Interface replacements in a nanobody against a DUF4188 domain-containing protein

The target was a DUF4188 domain-containing protein: MPQRPKRQTVDLSGYPDLVVIYLGMRVNALTGVKTLLGFGPKISAAVDAHPDGLLLHENFLLSLHHFGMRQYWRDFDSLEARSRSEPHRIWWRDFLKDSRGTGFWHETYLRSGGIEAVYVDMQSPAGLARFAPLVEPRGAMFTARHRAGLGGTSPGDAESEGEVYSG

The starting nanobody, numbered sequentially along its chain, was: QLQLVESGGGLVQPGGSLRLSCEASGSISNIFGRAWYRQAPGKQRELVAWINSGGLAFYADSVKGRFTISRDNAKNTVYLQMNSLRPEDTAIYYCAALEITYNSWKLHWGKGTPVTVSS

The two are predicted to dock like this:
Amino acid sequence: MPQRPKRQTVDLSGYPDLVVIYLGMRVNALTGVKTLLGFGPKISAAVDAHPDGLLLHENFLLSLHHFGMRQYWRDFDSLEARSRSEPHRIWWRDFLKDSRGTGFWHETYLRSGGIEAVYVDMQSPAGLARFAPLVEPRGAMFTARHRAGLGGTSPGDAESEGEVYSG
Amino acid sequence: QLQLVESGGGLVQPGGSLRLSCEASGSISNIFGRAWYRQAPGKQRELVAWINSGGLAFYADSVKGRFTISRDNAKNTVYLQMNSLRPEDTAIYYCAALEITYNSWKLHWGKGTPVTVSS
């Protein structure tokens, strides 16, 4: 008999000040390849140094010309301190003068703006589940709205996938 | 461990041709792209050509129309066909591969193969 998909979420109570930064660099010309090859390994080495406050670093390939990163930080102060250190400070200063064959973007998300996640049948989940505990989505954690902290009275503690959807 | 081995360098007259090869062995599944660099005596190493995993290539202006980067995935090999060679193309040629995993960047280098263009 088929079993229902296992739906999980994360307990973010230990990360009240969590900050997520999502950023990318697109290669537009050969000089952009030079820029990427000069900068990427330096960023990777900086991550390997385990900077204070860095919870997780993820790389993405958004297209064959478009590299992305996502980082999870304990708080904004730790992210800001890192942005002012080498190599990030030098790179950002120079990039504002000349993009050197690349495009660049970033987005910053704060815990206060609402953050939630769901994982279904994921053996090796990515993102928040790499540093925060996985839990069953019960009670206040059952709906995306409540997980994001967007109001409403929490459902009862016993509420679960089986209790809600069983006939 | 990814390993890169260049071959095909040598001495050639101006106007001649050479084909460089770079064979990759080891862990190749996370290679974002492959490159050829060159370094002439007393000069900085410069990017000459790039090919991504989808086959799109870029070239330095100084070699456009004369050099062609290509790849043979069955042999895990990247080539640099160098035509109409000039004395200023004299350099040690290095292949490189950019490995990107979910949490790491690494630029791998070969040991280089010398190319001399002279009368």

All structures and binding outcomes here were predicted by computation, and none was measured.

The first step made F32I/F58L/N103T in the binder. F32 in CDR1 lay against target L61 and L64, F58 in CDR2 covered target L30 and V33, and N103 in CDR3 only grazed target H57 and N59. The combination was predicted to be advantageous and became the running best. I32 now met target L61 and F67, L58 kept target L30, and T103 stayed peripheral. Binder Y102 also gained contact with target A126 and lost a hydrogen bond to target R130. Smaller aliphatic side chains may have fitted these hydrophobic patches better than rings, though no single replacement could be credited.

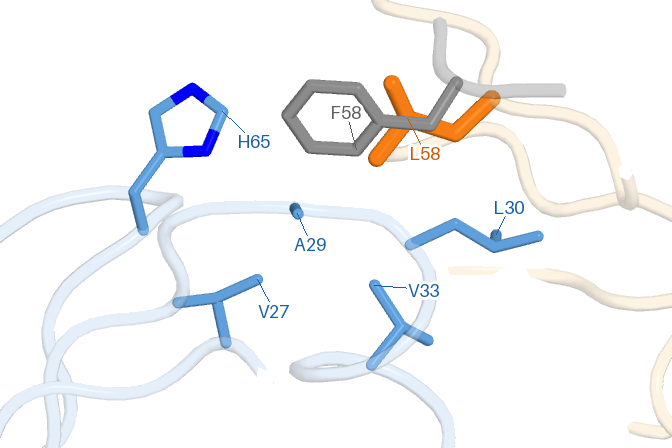
Binder F58L is shown near target A29, L30, V33 and H65, with the old side chain gray, the new one orange and target residues blue. Only one of the repeated predictions is pictured each time, with dashes for its possible hydrogen bonds; the text counts only contacts that most of the models share.

Next came L58D/Y102R. Binder L58 touched target L30, while Y102 lay against target E58, A126 and R130, hydrogen-bonded to E58 and the G127 backbone, and paired backbones with N59. This step was predicted to be severely damaging and was dropped. The binder could not be placed reliably, leaving no new contacts to read. Plausibly, a carboxylate suited target L30 poorly and the arginine was repelled by target R130.

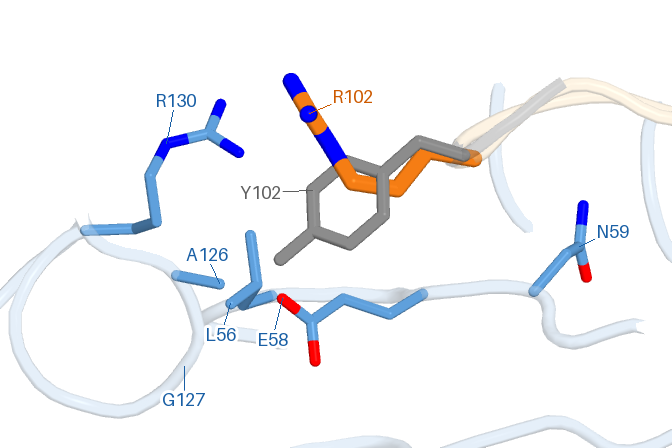
Binder Y102R is shown with target E58, N59, A126, G127 and R130.

In N52T/I100M/Y102L, the same tyrosine was replaced along with N52, which touched target L64, and I100, which touched target N59 and F67. The prediction was that this was damaging, so the running best stood. T52 only skimmed target L64 and H65, and M100 reached target N59, F60 and L61. L102 kept the backbone pairing and contact with target E58 but lost the tyrosine's other interactions. With neither ring nor hydroxyl, leucine was a likely source of the cost.

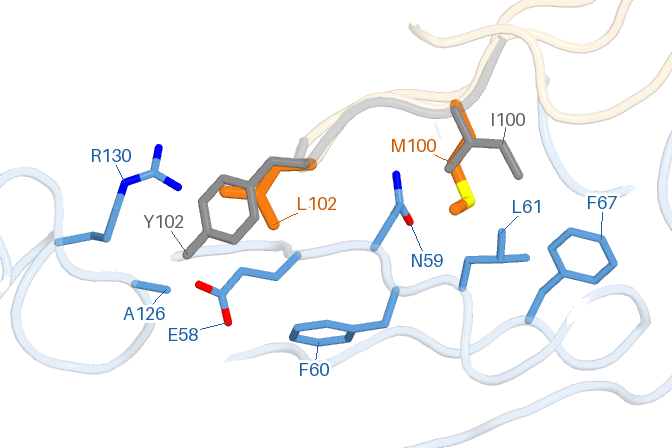
Binder Y102L and I100M are shown with target E58, N59, F60, L61 and R130.

The following step was G54L/T101S/Y102R. Binder G54 was in faint contact with target L64, and T101, next to the tyrosine, made a backbone hydrogen bond with target N59. Predicted to be damaging, the set was not kept. L54 leaned on target L64, S101 and R102 retained their bonds to target N59, and binder W50 gained a hydrogen bond to target H65. However, binder S104 lost its bond to target N59, and R102 sat close to target R130. Those neighboring positive charges, and the loss of the tyrosine's contacts, probably outweighed the gains.

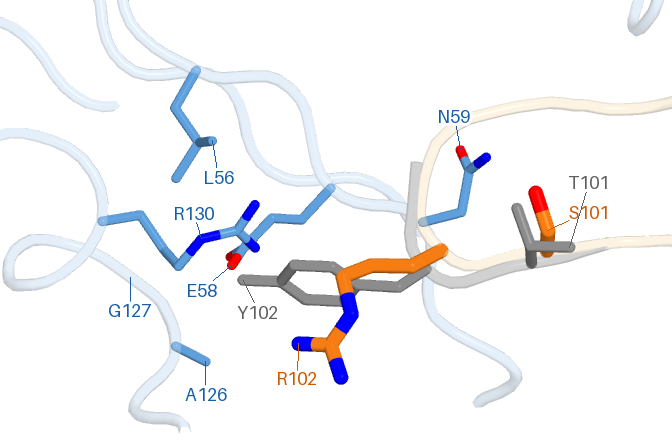
Binder Y102R and T101S are shown with target E58, N59, A126 and R130.

I32V/S53Y/L56T changed CDR1 and CDR2, where I32 met target L61 and F67, S53 grazed target L64, and L56 rested on target H65. These replacements were predicted to be tolerated, with no clear difference, and the running best was retained. V32 kept only target F67, Y53 remained marginal despite its size, and T56 had no lasting partner. The contacts given up may have contributed little.

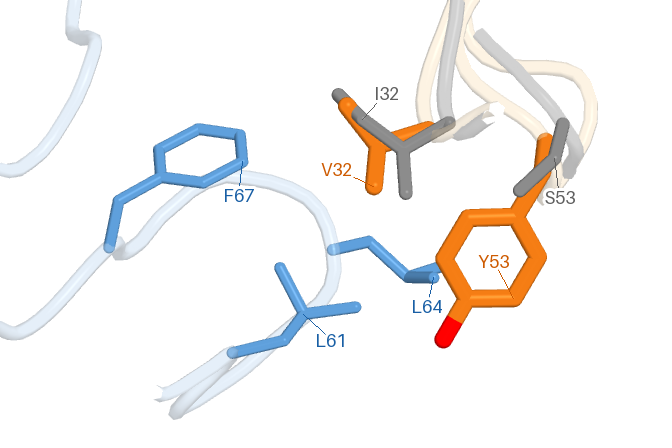
Binder I32V and S53Y are shown with target L61, L64 and F67.

L56E/L98M replaced the binder leucine on target H65 and another, in CDR3, on target L37. The pair was predicted to be advantageous and was carried forward. E56 hydrogen-bonded to target H65, giving the histidine a polar partner. M98 kept target L37 and extended to P41, a turn further along the target helix, as a longer, flexible side chain can. Either replacement, or both, could have supplied the gain.

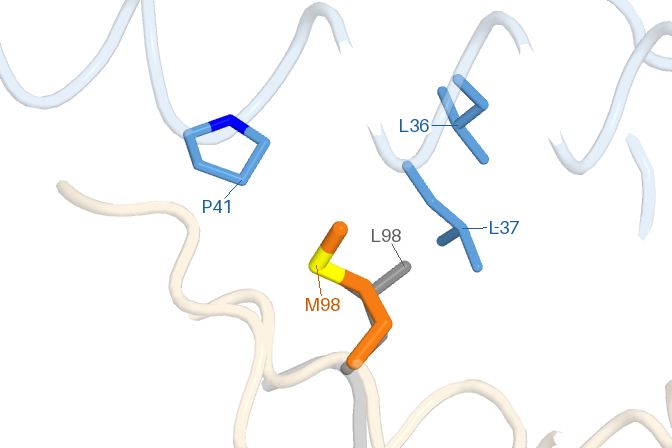
Binder L98M is shown with target L36, L37 and P41.

L58D/M98Q/Y102L was then made in that design. L58 touched target L30, M98 spanned target L37 and P41, and Y102 engaged target E58, N59 and A126. The result was predicted to be highly damaging and was discarded. No dependable model of the complex emerged, so contacts could not explain it. Polar groups on hydrophobic helix surfaces may have compounded the loss of the tyrosine.

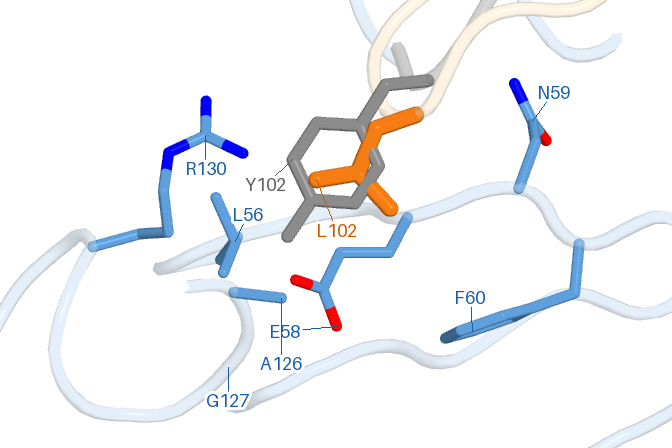
Binder Y102L is shown with target E58, N59, A126 and R130.

In I28T/G55S/I100M, binder I28 and G55 had no consistent contact with the target, whereas I100 sat against target N59 and F67. This step, predicted to be advantageous, gave the new running best. T28 and S55 likewise found no steady partner. M100 gave up target F67 and lay along N59, F60 and L61 of the target strand, which an unbranched chain may follow more easily. That made it the likeliest contributor, although it was not isolated, and suggested that its companions had caused the earlier setback with N52T/I100M/Y102L.

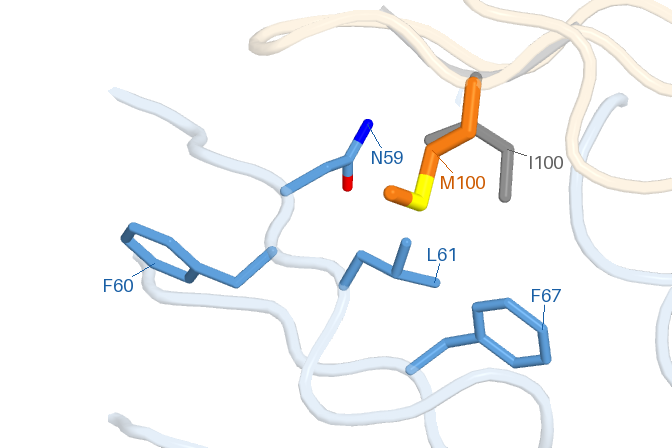
Binder I100M is shown with target N59, F60, L61 and F67.

I32Y/W50M/M100W followed. By then I32 touched target F67, W50 covered target V33 and L37, and M100 ran along the target strand. The replacements were predicted to be strongly damaging, and none was kept. The binder's placement was too uncertain to assign contacts. Large rings at binder positions 32 and 100 may have crowded the region around target L61 and F67, while methionine may have been a poor substitute for the broad face of W50.

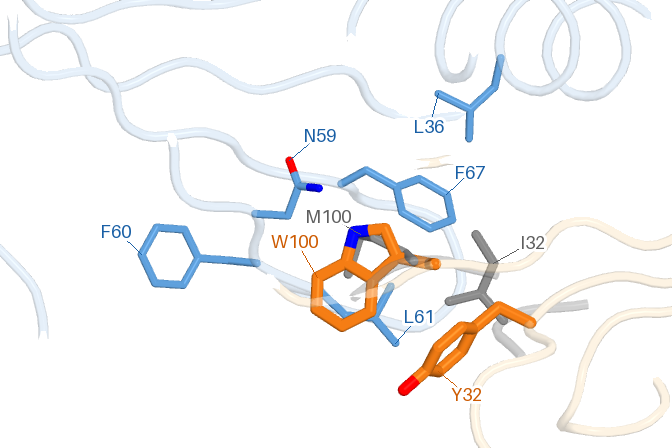
Binder M100W and I32Y are shown with target N59, F60, L61 and F67.

The next step combined S53G/T101S/Y102P. S53 lay at the edge of target L64, T101 bonded to target N59, and Y102 engaged target E58, N59, A126, G127 and R130. A heavily damaging effect was predicted, leaving the running best in place. G53 and S101 behaved like their predecessors, but P102 kept only a backbone bond with target N59. Binder N52 gained target L64, while M98 lost target P41 and binder W105 lost its packing and hydrogen bond with target N59. Proline removed the tyrosine's side-chain interactions and may also have strained CDR3.

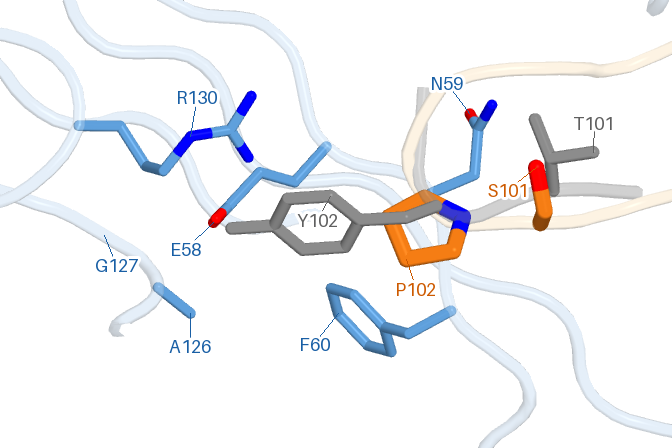
Binder Y102P and T101S are shown with target E58, N59, G127 and R130.

N52D/Y59N/M100F replaced N52, loosely adjacent to target L64 and H65, Y59, which brushed target L30, and M100 on the target strand. This was predicted to be very damaging and was set aside. Yet D52 touched target L64 and hydrogen-bonded to H65, F100 added target F67 to the methionine's contacts, and binder N59 stayed marginal. These local contacts did not explain the loss. Further away, binder Y37 lost target L37, binder L47 traded target L30 and V33 for L37, and binder L58 gained target V33. A rigid ring at position 100 may have shifted how the framework sat on the helix.

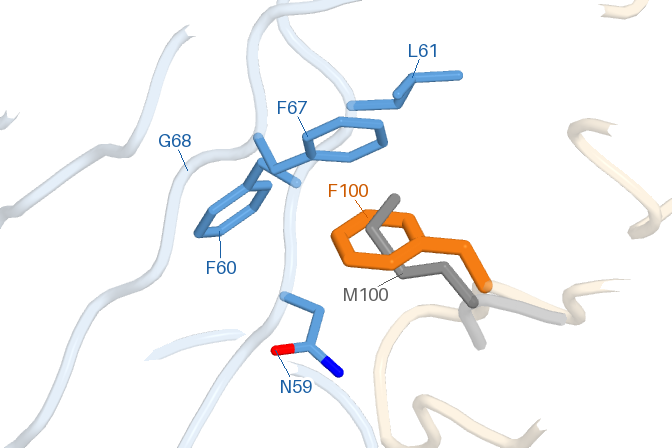
Binder M100F is shown with target N59, F60, L61 and F67.

M98Q/Y102L revisited the binder methionine on target L37 and P41 and the tyrosine beside target E58 and R130, this time leaving binder L58 intact. The pair was predicted to be severely damaging and was not adopted. Q98 kept only target L37, and L102 only target E58 and the N59 backbone pairing. Binder W50 exchanged target L37 for H65, and W105 lost its hydrogen bond to target N59. New contacts from binder I32 and N52 to target L61 and L64, respectively, did not compensate. Glutamine is about as long as methionine, so its polarity probably added to the cost of losing the tyrosine.

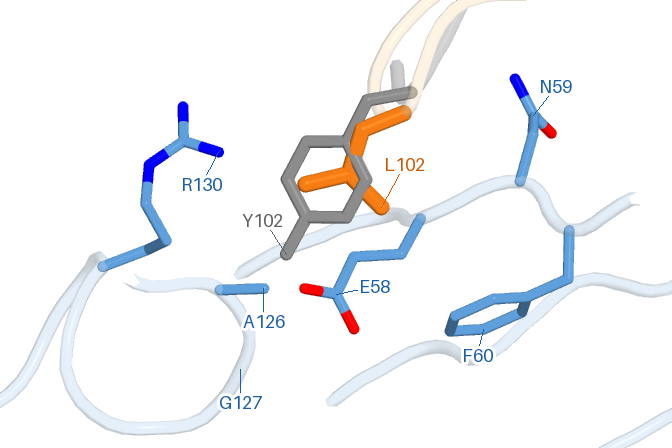
Binder Y102L is shown with target E58, N59, F60 and R130.

S53N/Y59R involved binder residues that only brushed target L64 and L30, respectively. It was predicted to be tolerated but essentially neutral, so the running best stayed. N53 and R59 made the same glancing contacts, suggesting that these rim positions could accept different chemistry.

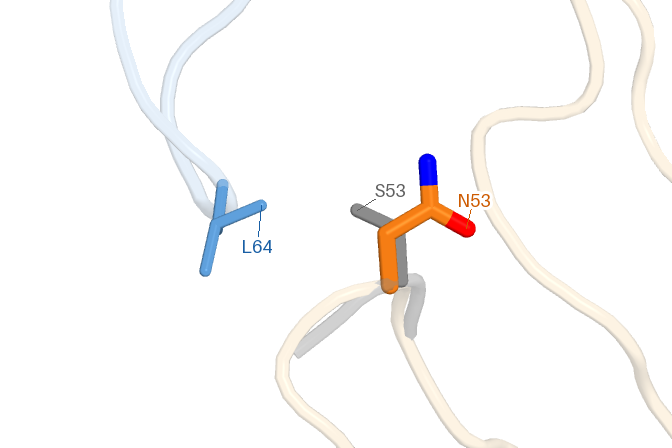
Binder S53N is shown with target L64.

S53L/M98Q/Y102L changed the serine near target L64 together with M98, on the target helix, and Y102, beside target E58 and R130. The predicted effect was strongly damaging, and the variant was dropped. L53 settled against target L64, Q98 touched target L37 and F67, and L102 again kept only target E58 and N59. Binder I32 and N52 picked up target L61 and L64, but W50 lost target L37 and W105 let go of target N59. Extra hydrophobic contact at the rim apparently could not rescue the two CDR3 replacements.

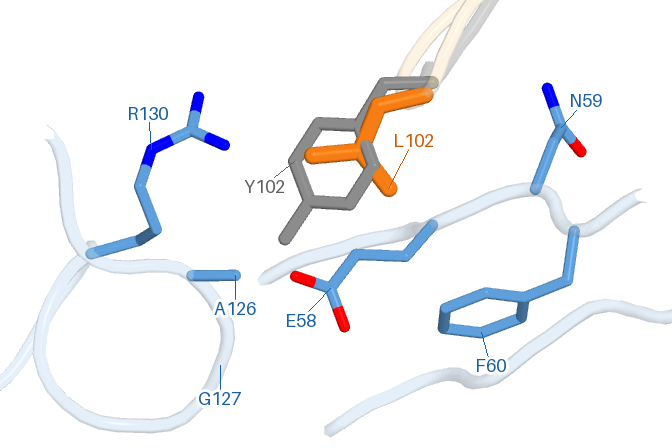
Binder Y102L is shown with target E58, N59, A126, G127 and R130.

In W50Y/T103Q, the binder tryptophan had covered target V33 and L37, and the threonine had skimmed target H57 and N59. The step was predicted to be highly damaging and was not carried forward. Y50 reached only target V33. Q103 formed a hydrogen bond to target R130, but binder W105 lost its hold on target N59. As with W50M, a smaller side chain may have covered too little of the helix, though a disturbance of CDR3 was also possible.

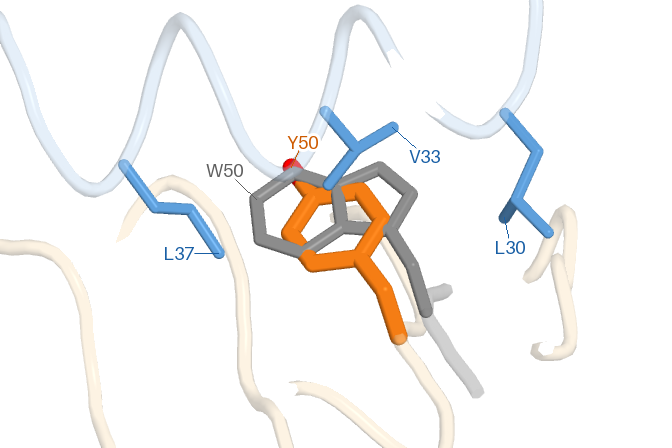
Binder W50Y is shown with target L30, V33 and L37.

L58Y/S104G replaced L58, which now rested on target A29 and L30, and S104, which made a backbone hydrogen bond with target N59. The pair was predicted to be damaging, and the running best held. Y58 kept the leucine's contacts and added packing and a hydrogen bond with target H65, while G104 preserved its bond. The contacts therefore gave no explanation. Glycine may have loosened the loop, or a ring may have fitted position 58 less well.

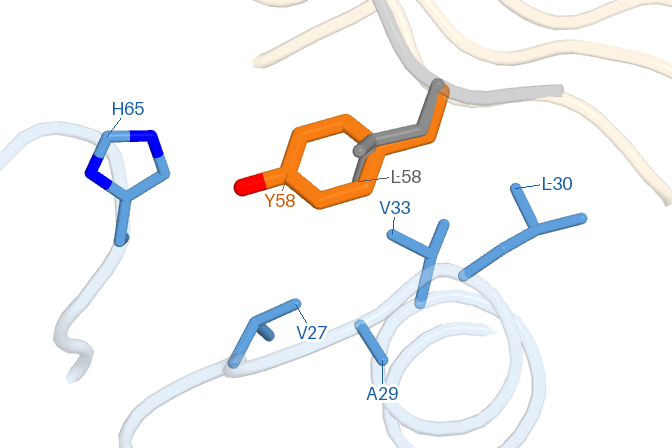
Binder L58Y is shown with target A29, L30, V33 and H65.

The best design overall carried I28T/F32I/G55S/L56E/F58L/L98M/I100M/N103T. Together these were predicted to be strongly advantageous over the start, with moderate confidence in the modelled interface.

Its sequence was: QLQLVESGGGLVQPGGSLRLSCEASGSTSNIIGRAWYRQAPGKQRELVAWINSGSEALYADSVKGRFTISRDNAKNTVYLQMNSLRPEDTAIYYCAAMEMTYTSWKLHWGKGTPVTVSS

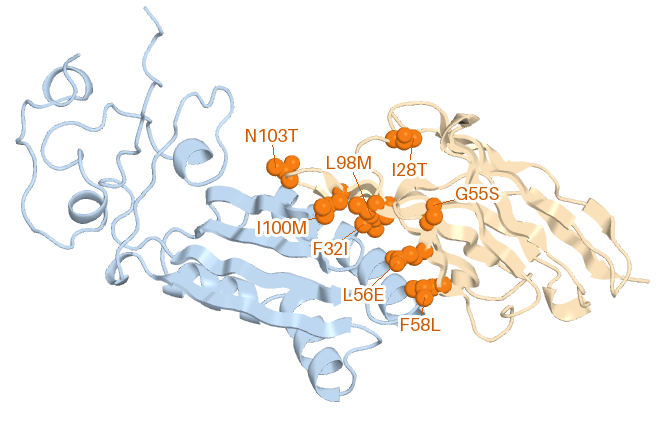
The whole final complex is shown with the target pale blue, the binder pale orange and side chains that differ from the start as orange spheres.

Against this target, the predictions favored a hydrophobic face on the helix and a hydrogen-bonded CDR3 along the strand. Binder Y37, L47, W50, L58, M98 and L107 covered the target surface from A29 to P41, with a broad tryptophan at 50, an aliphatic leucine at 58 and a long nonpolar methionine at 98. Binder T101, Y102 and S104 made backbone hydrogen bonds with target N59, and W105 bridged helix and strand. Binder position 102 did best as tyrosine, which engaged target E58, A126, G127 and R130. The favored design also had flexible M100 along the strand, compact I32 against target F67 and polar E56 at target H65.

The predictions disfavored arginine, leucine or proline at binder position 102, aromatic rings at 100, glutamine at 98, aspartate at 58 and smaller side chains at 50, although each was tried alongside other replacements. Rim position 53 left room for variation, but added contacts at the edge did not make up for losses on the helix and strand.